A glutamate sits on a loop of the target, a host attachment protein from a Hyphomicrobiaceae bacterium, offering both a charged side chain and a stretch of backbone to a partner. That partner here is an antibody Fv of 220 residues. Every structure and outcome below is a computed prediction, with no laboratory measurement behind it.

The target, possibly one domain of the full protein: MKLGANMWIAVLDGAKGLVLVNEGTALEPRLVVRQSFSQDNPPTREQGSDRPGRMNDAVGRHKSSMEAPDLHQRAEDEFVSGIVGELEGAAAKGAFDKIVLVAPPVALGTIRKEIGRALQDKIVKEIAADYVKLPVSEIGKAVERALEG

The starting Fv: VH: EVQLQESGPSLVKPSQTLSLTCSVTGDSDTQYWWSWIRKFPGNKLEYMGYIAPSGSTYYHPSLKSRISITRDTSKNQYYLQLNSVTTEDTATYYCARDFGHYWGQGTSVTVSS VL: DIVLTQSPATLSVTPGDSVSLSCRASQSVDDDLHWYQQKSHESPRLLIKYVSTLLSGIPSRFSGSGSGTDFTLSINSVETEDFGMYFCQQTYSKALTFGGGTKLEIK

Predicted starting complex, target first:
Amino acid sequence: MKLGANMWIAVLDGAKGLVLVNEGTALEPRLVVRQSFSQDNPPTREQGSDRPGRMNDAVGRHKSSMEAPDLHQRAEDEFVSGIVGELEGAAAKGAFDKIVLVAPPVALGTIRKEIGRALQDKIVKEIAADYVKLPVSEIGKAVERALEG
Amino acid sequence: EVQLQESGPSLVKPSQTLSLTCSVTGDSDTQYWWSWIRKFPGNKLEYMGYIAPSGSTYYHPSLKSRISITRDTSKNQYYLQLNSVTTEDTATYYCARDFGHYWGQGTSVTVSS
Amino acid sequence: DIVLTQSPATLSVTPGDSVSLSCRASQSVDDDLHWYQQKSHESPRLLIKYVSTLLSGIPSRFSGSGSGTDFTLSINSVETEDFGMYFCQQTYSKALTFGGGTKLEIK
Repeated sequence: MKLGANMWIAVLDGAKGLVLVNEGTALEPRLVVRQSFSQDNPPTREQGSDRPGRMNDAVGRHKSSMEAPDLHQRAEDEFVSGIVGELEGAAAKGAFDKIVLVAPPVALGTIRKEIGRALQDKIVKEIAADYVKLPVSEIGKAVERALEG
Repeated sequence: EVQLQESGPSLVKPSQTLSLTCSVTGDSDTQYWWSWIRKFPGNKLEYMGYIAPSGSTYYHPSLKSRISITRDTSKNQYYLQLNSVTTEDTATYYCARDFGHYWGQGTSVTVSS
Repeated sequence: DIVLTQSPATLSVTPGDSVSLSCRASQSVDDDLHWYQQKSHESPRLLIKYVSTLLSGIPSRFSGSGSGTDFTLSINSVETEDFGMYFCQQTYSKALTFGGGTKLEIK
């Protein structure tokens, strides 16, 4: 299949996300950034200062060694889940009929746990890669190749 | 749940500008594409153009010099302007979400002196 | 422009008949081909998107098939509410086009 009119491409990792839309057609594509997401995912020491008392409720109240990796992964998981929630809402409203997901394997795993029926039914391809930092034109070429192959 | 309603004059004189409004209720965000489509006597449909979520527009080449599609997102309204009309522009005009997922009721426009 | 040629122009049938409506594109439109129904005094509505995907609420007696340049809308056991106009549309090219339509009428 080709990159058709109003096909969406969601490109994300644990810190940044990008939603591209083809505002042209399959014959004359025109990828436009519809929405971008970012999350400041600071070093664990800065992050831990906000929640030292609340982490004491859990087993392993020693926030310096055990909680730091959990806080980073939780922030990344929540970021990915937030994007999935927005995509699910857009899918349910009929904002698009076809979407390509591009994300690293860990993020794809999180997406699959969060995904609802409306979004699931519209996914035409998943690409296990981190393309967030590529230029839009290079993302488009990579997606076109994946859709053809 | 999305409802579209076209409004504007039902009679326009040749050489004038036809101006129509599409009012959208039930969903007021800008994530959709909005199209204008007309149906001529004899049941021929013509796709006129769209405005994309980014605000970019596309116009069918046969109309490119005469057509303008704009929006006011604060009012959830979409506008068609067609310049220098002739009797050939007599048609029922529809606005539609996307390329035809939902259609307005249509408004009949006659171009006559 | 990509020309969509629909045939027949008029199809007269008795309720209960099964019918096929043809749409032929002047060049490949891949799977970017959609079908609309317009009944008397109503606006068009989308029946089938991307050749074969039925919209929610469309009866299963409707189906679509084809690829590239040749497409078919099929109605198994036509019902009285099915009479009206049927149009195909391509979204493959920026100059979007509709077919000329097929009128489905009672014999």

Numbering runs sequentially along each chain. Antibody residues are marked VH or VL, and unmarked residues belong to the target.

The glutamate is Glu23, and VH Trp33, Tyr50, Ala52 and Ser54 gather around it. VL CDR-L3 follows the same loop from Thr25 to Glu28. Other contacts reach the target's N-terminal residues, Arg30, Arg34 and the stretch from Lys93 to Lys98. Each candidate is compared with the baseline, the best design up to that point, which at first is the starting Fv.

## An acid in CDR-L3

What happens with VL Y92D? Predicted affinity decreases sharply. In the baseline, VL Tyr92 lies against Lys2, Ala26 and Leu27, while its backbone hydrogen-bonds to Thr25 and to the main chain of Ala26 and Leu27. The candidate has no reliable placement on the target, so its contacts cannot be read. An aspartate might seem a good partner for Lys2, but it is short and costly to bury, and it probably cannot replace a broad ring beside alanine and leucine. The baseline stays.

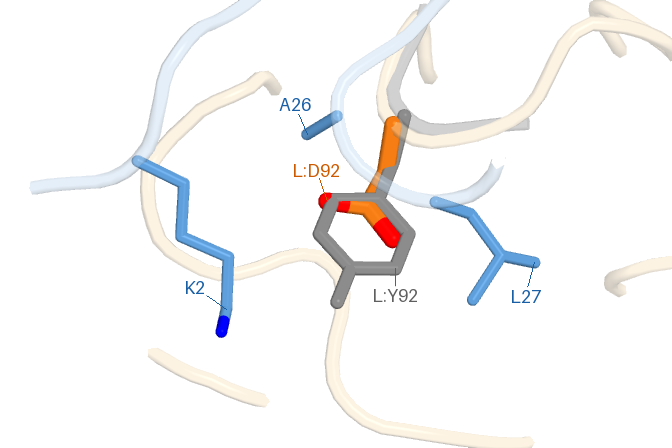
VL Y92D overlaid on the baseline pose near Lys2, Ala26 and Leu27, with the old side chain gray, the new one orange and target residues blue. Throughout, dashed lines are the polar contacts of just the one model drawn; the discussion ignores those that don't recur across predictions.

## Polar side chains at three sites

How does VH P53H fare together with VL K49N/Y92S? The combination is predicted to be strongly deleterious, and again the binding mode is uncertain. VH Pro53 only grazes Glu23 in the baseline, but the framework residue VL Lys49 packs and forms a salt bridge with Asp97. Asparagine cannot supply that charge, and serine lacks the ring of VL Tyr92. Either loss could matter, and this candidate cannot separate them. None of the three is kept.

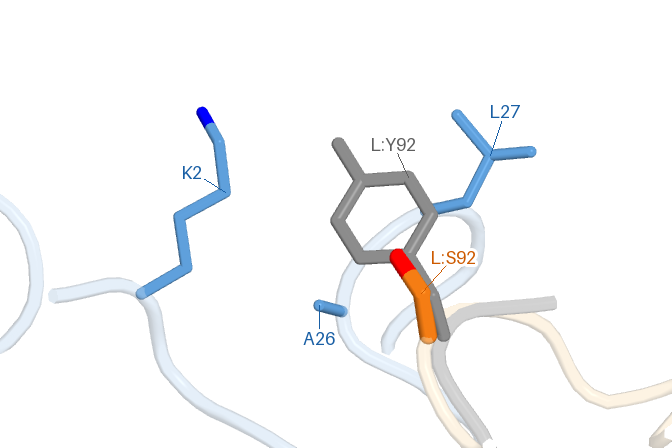
VL Y92S superimposed on the baseline pose, with Lys2, Ala26 and Leu27.

## A ring in CDR-H3

What does VH D98F do? Computed binding goes up. VH Asp98 makes only glancing contact with Asn6 and Gly94, whereas the phenylalanine packs against Ala5. Elsewhere, VH Trp33 also reaches Ala5, and VH Gln31 gains a hydrogen bond to Arg34.

Because this is a single substitution, it earns the credit. The likely reason is that an acid with no charged partner gives way to a nonpolar surface that can cover a small hydrophobic residue. VH D98F enters the baseline.

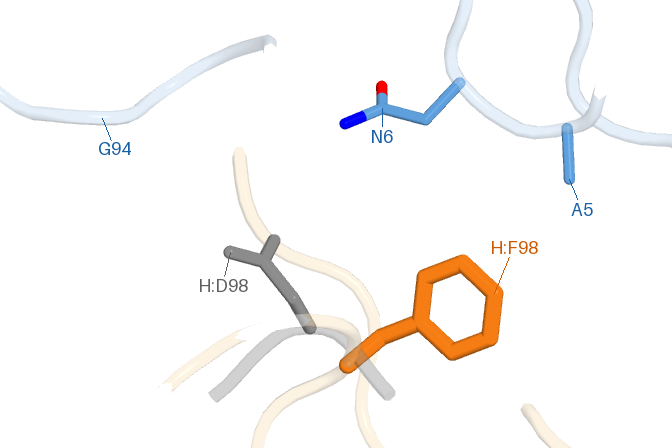
VH D98F beside Ala5, Asn6 and Gly94.

## Two modest exchanges

Can the interface take VH S54N with VL Y92F? The modelled interaction gets much weaker. VH Ser54 hydrogen-bonds to Glu23 through both its backbone and its side chain, and asparagine keeps only the side-chain bond. VH Trp33 also loses its hydrogen bond to Asn6.

VL Phe92, meanwhile, preserves the backbone bonds and the packing on Ala26 and Leu27, and adds contact with Lys2. The visible losses are therefore in VH, but they do not establish which substitution causes so large a drop. The baseline is unchanged.

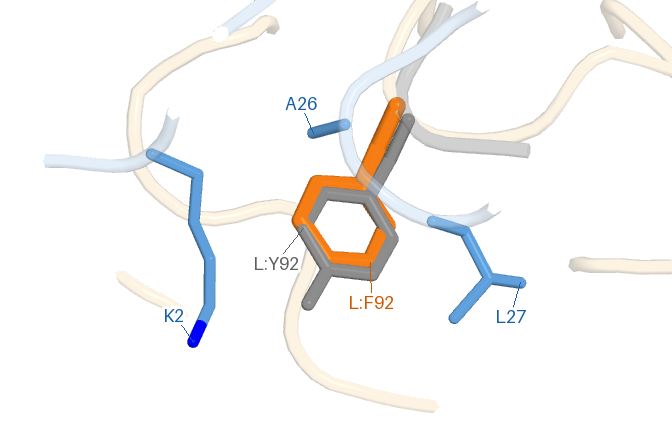
VL Y92F next to Lys2, Ala26 and Leu27.

## Tryptophan in CDR-H2

What about VH S54W on its own? Computed binding goes down steeply. The tryptophan rests on Glu23, but both hydrogen bonds made by the serine disappear. The neighbours suffer too: VH Tyr50 loses its bond to the Glu23 backbone, VH Ala52 loses its packing on that residue, and VH Trp33 comes away from Asn22. A bulky ring here seems to disturb the whole cluster around the glutamate. The baseline keeps VH Ser54.

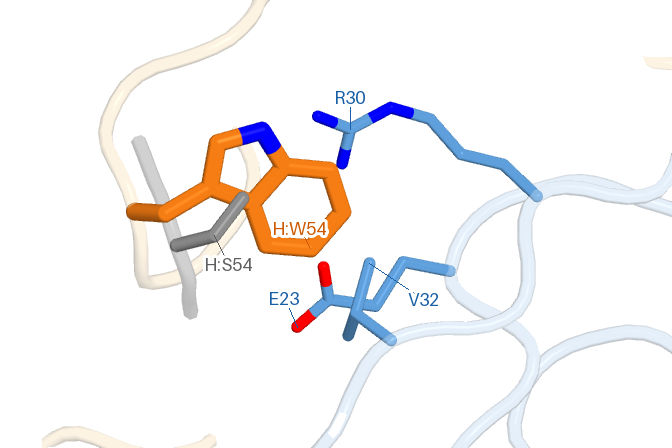
VH S54W with Glu23, Arg30 and Val32.

## Substitutions along the target loop

Where does VH W33K/A52H with VL Y92F lead? Predicted affinity decreases by a wide margin, and no trustworthy pose emerges. In the baseline, VH Trp33 spans Ala5, Asn6, Asn22 and Glu23 and hydrogen-bonds to Asn6, while VH Ala52 sits against Glu23.

Lysine could in principle pair with the glutamate, but a flexible chain is a poor substitute for a flat indole, and histidine may crowd the space that alanine occupies. These remain inferences about substitutions tested together. The candidate is dropped.

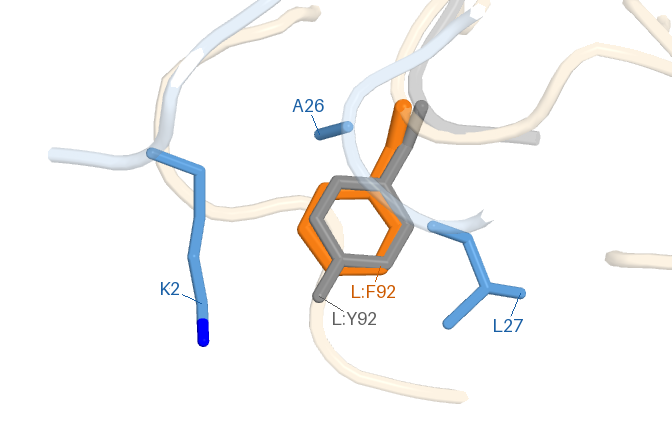
VL Y92F placed on the baseline pose, alongside Lys2, Ala26 and Leu27.

## A hydroxyl in CDR-H1

Does VH Y32F make a difference? It is predicted to be neutral. Phenylalanine packs on Ala95 as the tyrosine does, although VH Gln31 loses its hydrogen bond to Arg34. In this setting the hydroxyl appears dispensable. With no clear gain, the baseline retains the tyrosine.

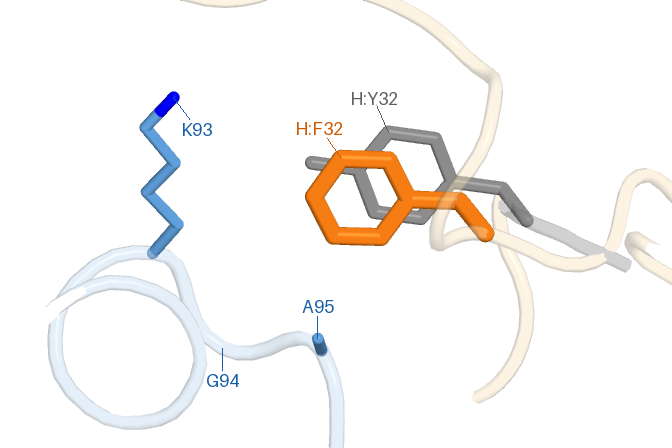
VH Y32F near Lys93, Gly94 and Ala95.

## Three tyrosines

What follows from VH Y50Q plus VL Y50L/Y92H? The modelled interaction gets weaker. VH Tyr50 hydrogen-bonds to the backbone of Glu23, a residue the glutamine only brushes. VL Tyr50 covers Asp97 and Lys98, but leucine covers Asp97 alone. Two other hydrogen bonds go as well, from VH Ser56 to Arg30 and from VL Asp30 to the Lys2 backbone.

VL His92 keeps the tyrosine's contacts with Thr25, Ala26 and Leu27. As with phenylalanine, this suggests that another ring can maintain the local arrangement, without showing that the exchange is free of cost. All three tyrosines stay.

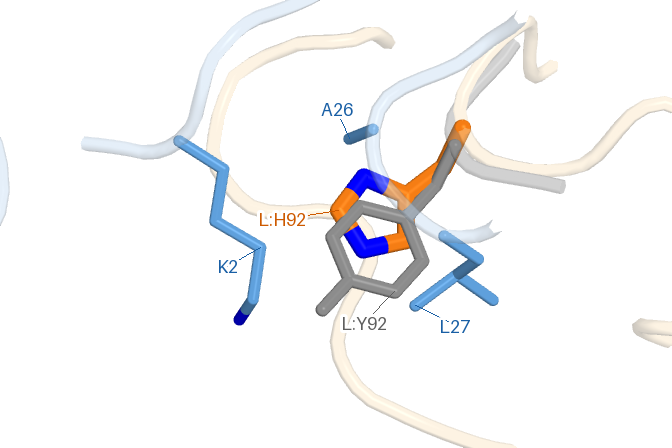
VL Y92H against Lys2, Ala26 and Leu27.

## Neighbours in CDR-H1

How does the target respond to VH T30D/Q31I? Predicted affinity increases. VH Thr30 has no consistent contact, and the aspartate comes just within reach of Arg34. VH Gln31 hydrogen-bonds to Arg34 and packs on Ala95. Isoleucine gives up that bond but packs against Arg34, Lys93 and Ala95, and VH Asp29 picks up a salt bridge to Lys93.

Arginine and lysine have long hydrocarbon stems beneath their charged tips, so a hydrophobic residue flanked by acids plausibly suits both parts. Neither substitution is tested alone, and both join the baseline.

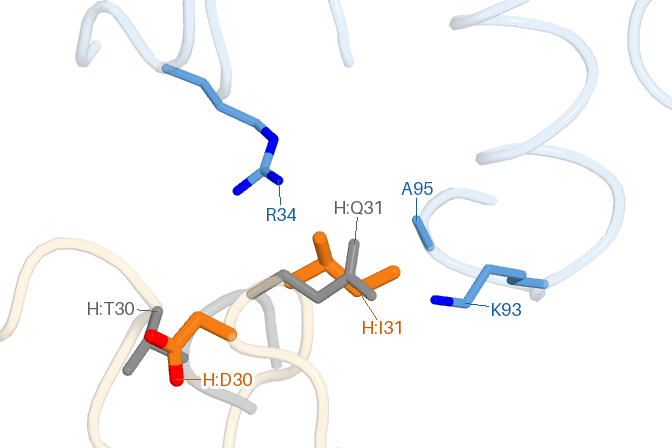
VH T30D/Q31I with Arg34, Lys93 and Ala95.

## Nonpolar substitutions in both chains

What comes of VH Y32F/A52V with VL L96F? The set is predicted to be beneficial. VH Val52 packs on Glu23 as alanine does, and VL Phe96 settles against Thr25, which leucine hardly reaches. VH Phe32 gives up the hydrogen bond that the tyrosine makes to the Lys93 backbone in this baseline, and only skims Lys93, Gly94 and Ala95.

VH Ser54 gains a hydrogen bond to Arg30, and VH Phe98 gains packing on Asn6. Against that, VH Trp33 leaves Asn22, VH Tyr50 loses its bond to Glu23, and VL Tyr92 loses its main-chain bond to Ala26.

Fuller packing along the target loop may outweigh these losses. VH Y32F is neutral by itself in the earlier baseline, which points toward the other two substitutions without singling out either. All three are carried forward.

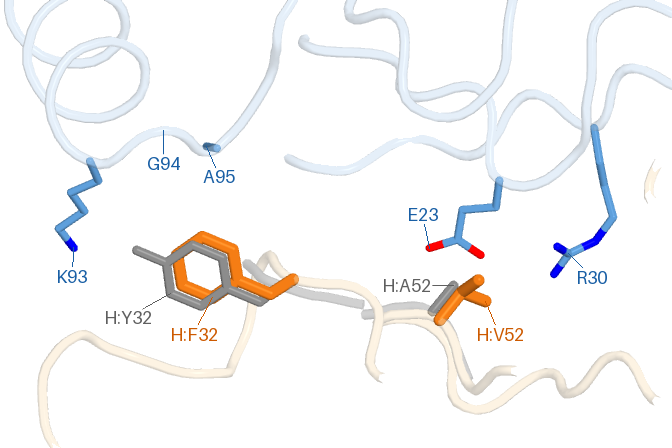
VH Y32F/A52V among Glu23, Arg30, Lys93, Gly94 and Ala95.

## CDR-H2 and CDR-L2

What is the effect of VH P53T/S56A with VL Y50D? Computed binding goes down. VL Asp50 forms a salt bridge with Lys98, but it replaces a tyrosine that hydrogen-bonds to Asp97 and packs on both residues. It also brings a negative charge near Asp97.

VH Ala56 cannot make the serine's hydrogen bond to Arg30, and VH Thr53 stays as marginal as the proline. VH Ser54 also loses Arg30, VH Trp33 loses its bond to Asn6, and VH Phe99 comes off Ala5. One new ion pair apparently does not make up for all this, so the baseline stands.

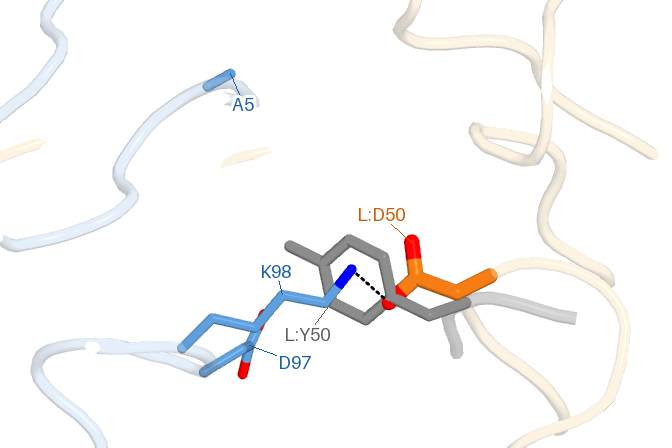
VL Y50D with Ala5, Asp97 and Lys98.

## CDR-H2 and CDR-H3

Does VH P53N/F99W shift the balance? Predicted affinity stays about the same. VH Asn53 lies at the fringe of Glu23 and Arg34. VH Trp99 keeps the phenylalanine's packing on Ala5 and extends to Asn6, while VH Trp33 loses its hydrogen bond to that asparagine. VH Tyr50 regains its bond to the Glu23 backbone, and VL Lys94 packs on Thr25. Gains and losses seem to cancel, and neither substitution is adopted.

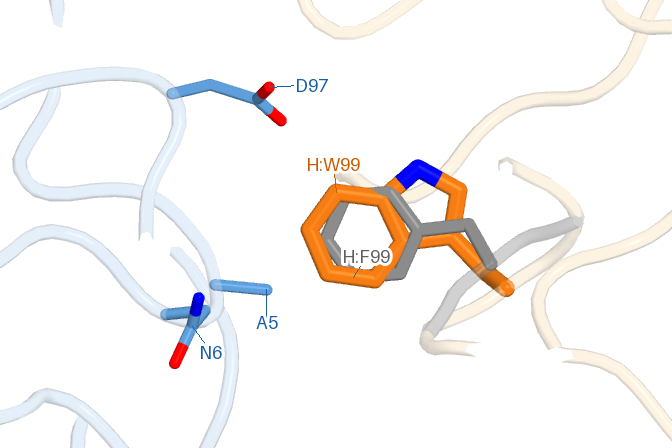
VH F99W beside Ala5, Asn6 and Asp97.

## One aromatic for another

Can VH W33Y do the tryptophan's job? The substitution is predicted to be deleterious. The indole packs on Ala5, Asn6 and Glu23 and hydrogen-bonds to Asn6. Tyrosine packs only on Asn6 and makes a different hydrogen bond, to the Asn22 backbone.

VH Phe32 gains contact with Ala95, but VH Phe98 loses it, VH Phe99 leaves Ala5, and VH Ser56 lets go of Arg30. The breadth of the double ring probably matters here, since a single ring bridges less of the surface. VH Trp33 remains.

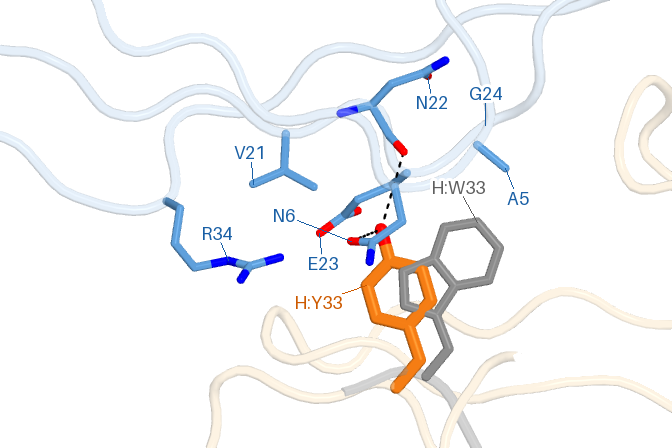
VH W33Y with Ala5, Asn6, Asn22 and Glu23 among the surrounding target residues.

## Around Glu23 and Thr25

What results from VH V52P/S54N with VL F96W? The modelled interaction is essentially unchanged. VH Pro52 packs on Glu23 in place of valine. VH Asn54 keeps the backbone hydrogen bond to Glu23 but lacks the serine's side-chain bonds to Glu23 and Arg30. VL Trp96 makes only light contact with Ala5 and Thr25, where phenylalanine packs on Thr25.

VH Phe32 gains packing on Lys93 and Ala95, VH Phe98 moves from Ala95 to Ala5, and VH Phe99 loses Ala5. The contacts do not clearly explain why the lost bonds cost so little. Asparagine at VH position 54 is evidently tolerated in some settings, so the earlier drop with VL Y92F cannot simply be blamed on it. The baseline holds.

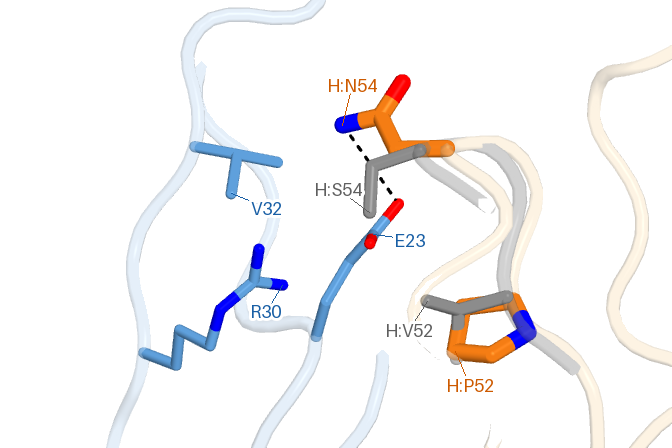
VH V52P/S54N with Glu23, Arg30 and Val32.

## What the target asks of a binder

The best design carries VH T30D/Q31I/Y32F/A52V/D98F and VL L96F. Its predicted binding is far stronger than that of the starting Fv, and its interface is modelled with confidence.

Its sequence: VH: EVQLQESGPSLVKPSQTLSLTCSVTGDSDDIFWWSWIRKFPGNKLEYMGYIVPSGSTYYHPSLKSRISITRDTSKNQYYLQLNSVTTEDTATYYCARFFGHYWGQGTSVTVSS VL: DIVLTQSPATLSVTPGDSVSLSCRASQSVDDDLHWYQQKSHESPRLLIKYVSTLLSGIPSRFSGSGSGTDFTLSINSVETEDFGMYFCQQTYSKAFTFGGGTKLEIK

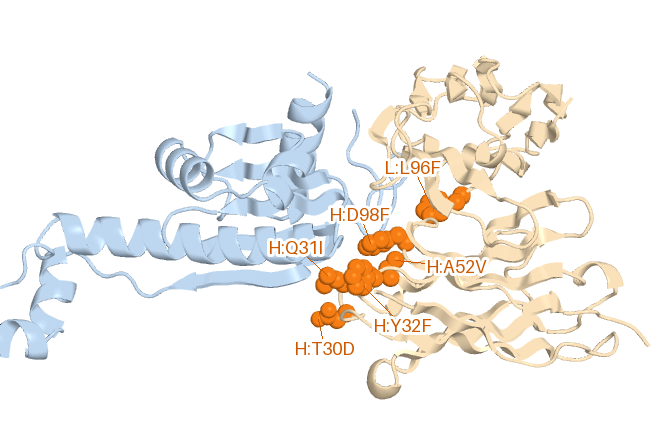
The whole final complex, with the target pale blue, the binder pale orange and the side chains that differ from the start as orange spheres.

The predictions favor broad aromatic cover over Ala5, Asn6 and Ala95, supplied by VH Trp33, Phe98 and Phe99. Single substitutions support tryptophan over tyrosine at VH 33 and phenylalanine over aspartate at VH 98. Around Glu23 and Arg30, the favored arrangement is compact, with valine at VH 52 and hydrogen-bonding serines at VH 54 and 56. Along the rest of that loop, it has VL Tyr92 on Lys2, Ala26 and Leu27 and VL Phe96 on Thr25.

Complementary charges complete the modelled interface: VH Asp30 pairs with Arg34, VL Asp31 with Lys98, VL Lys49 with Asp97 and VL Lys94 with Glu28. VH Ile31 packs on Ala95, and VL Tyr50 spans Asp97 and Lys98. Support for these residues comes from contacts and combined substitutions, so it is less direct.

The predictions argue most clearly against aspartate at VL 92, tryptophan at VH 54 and shrinking the ring at VH 33. More tentatively, they discourage giving up an aromatic that covers several target residues for the sake of one possible salt bridge.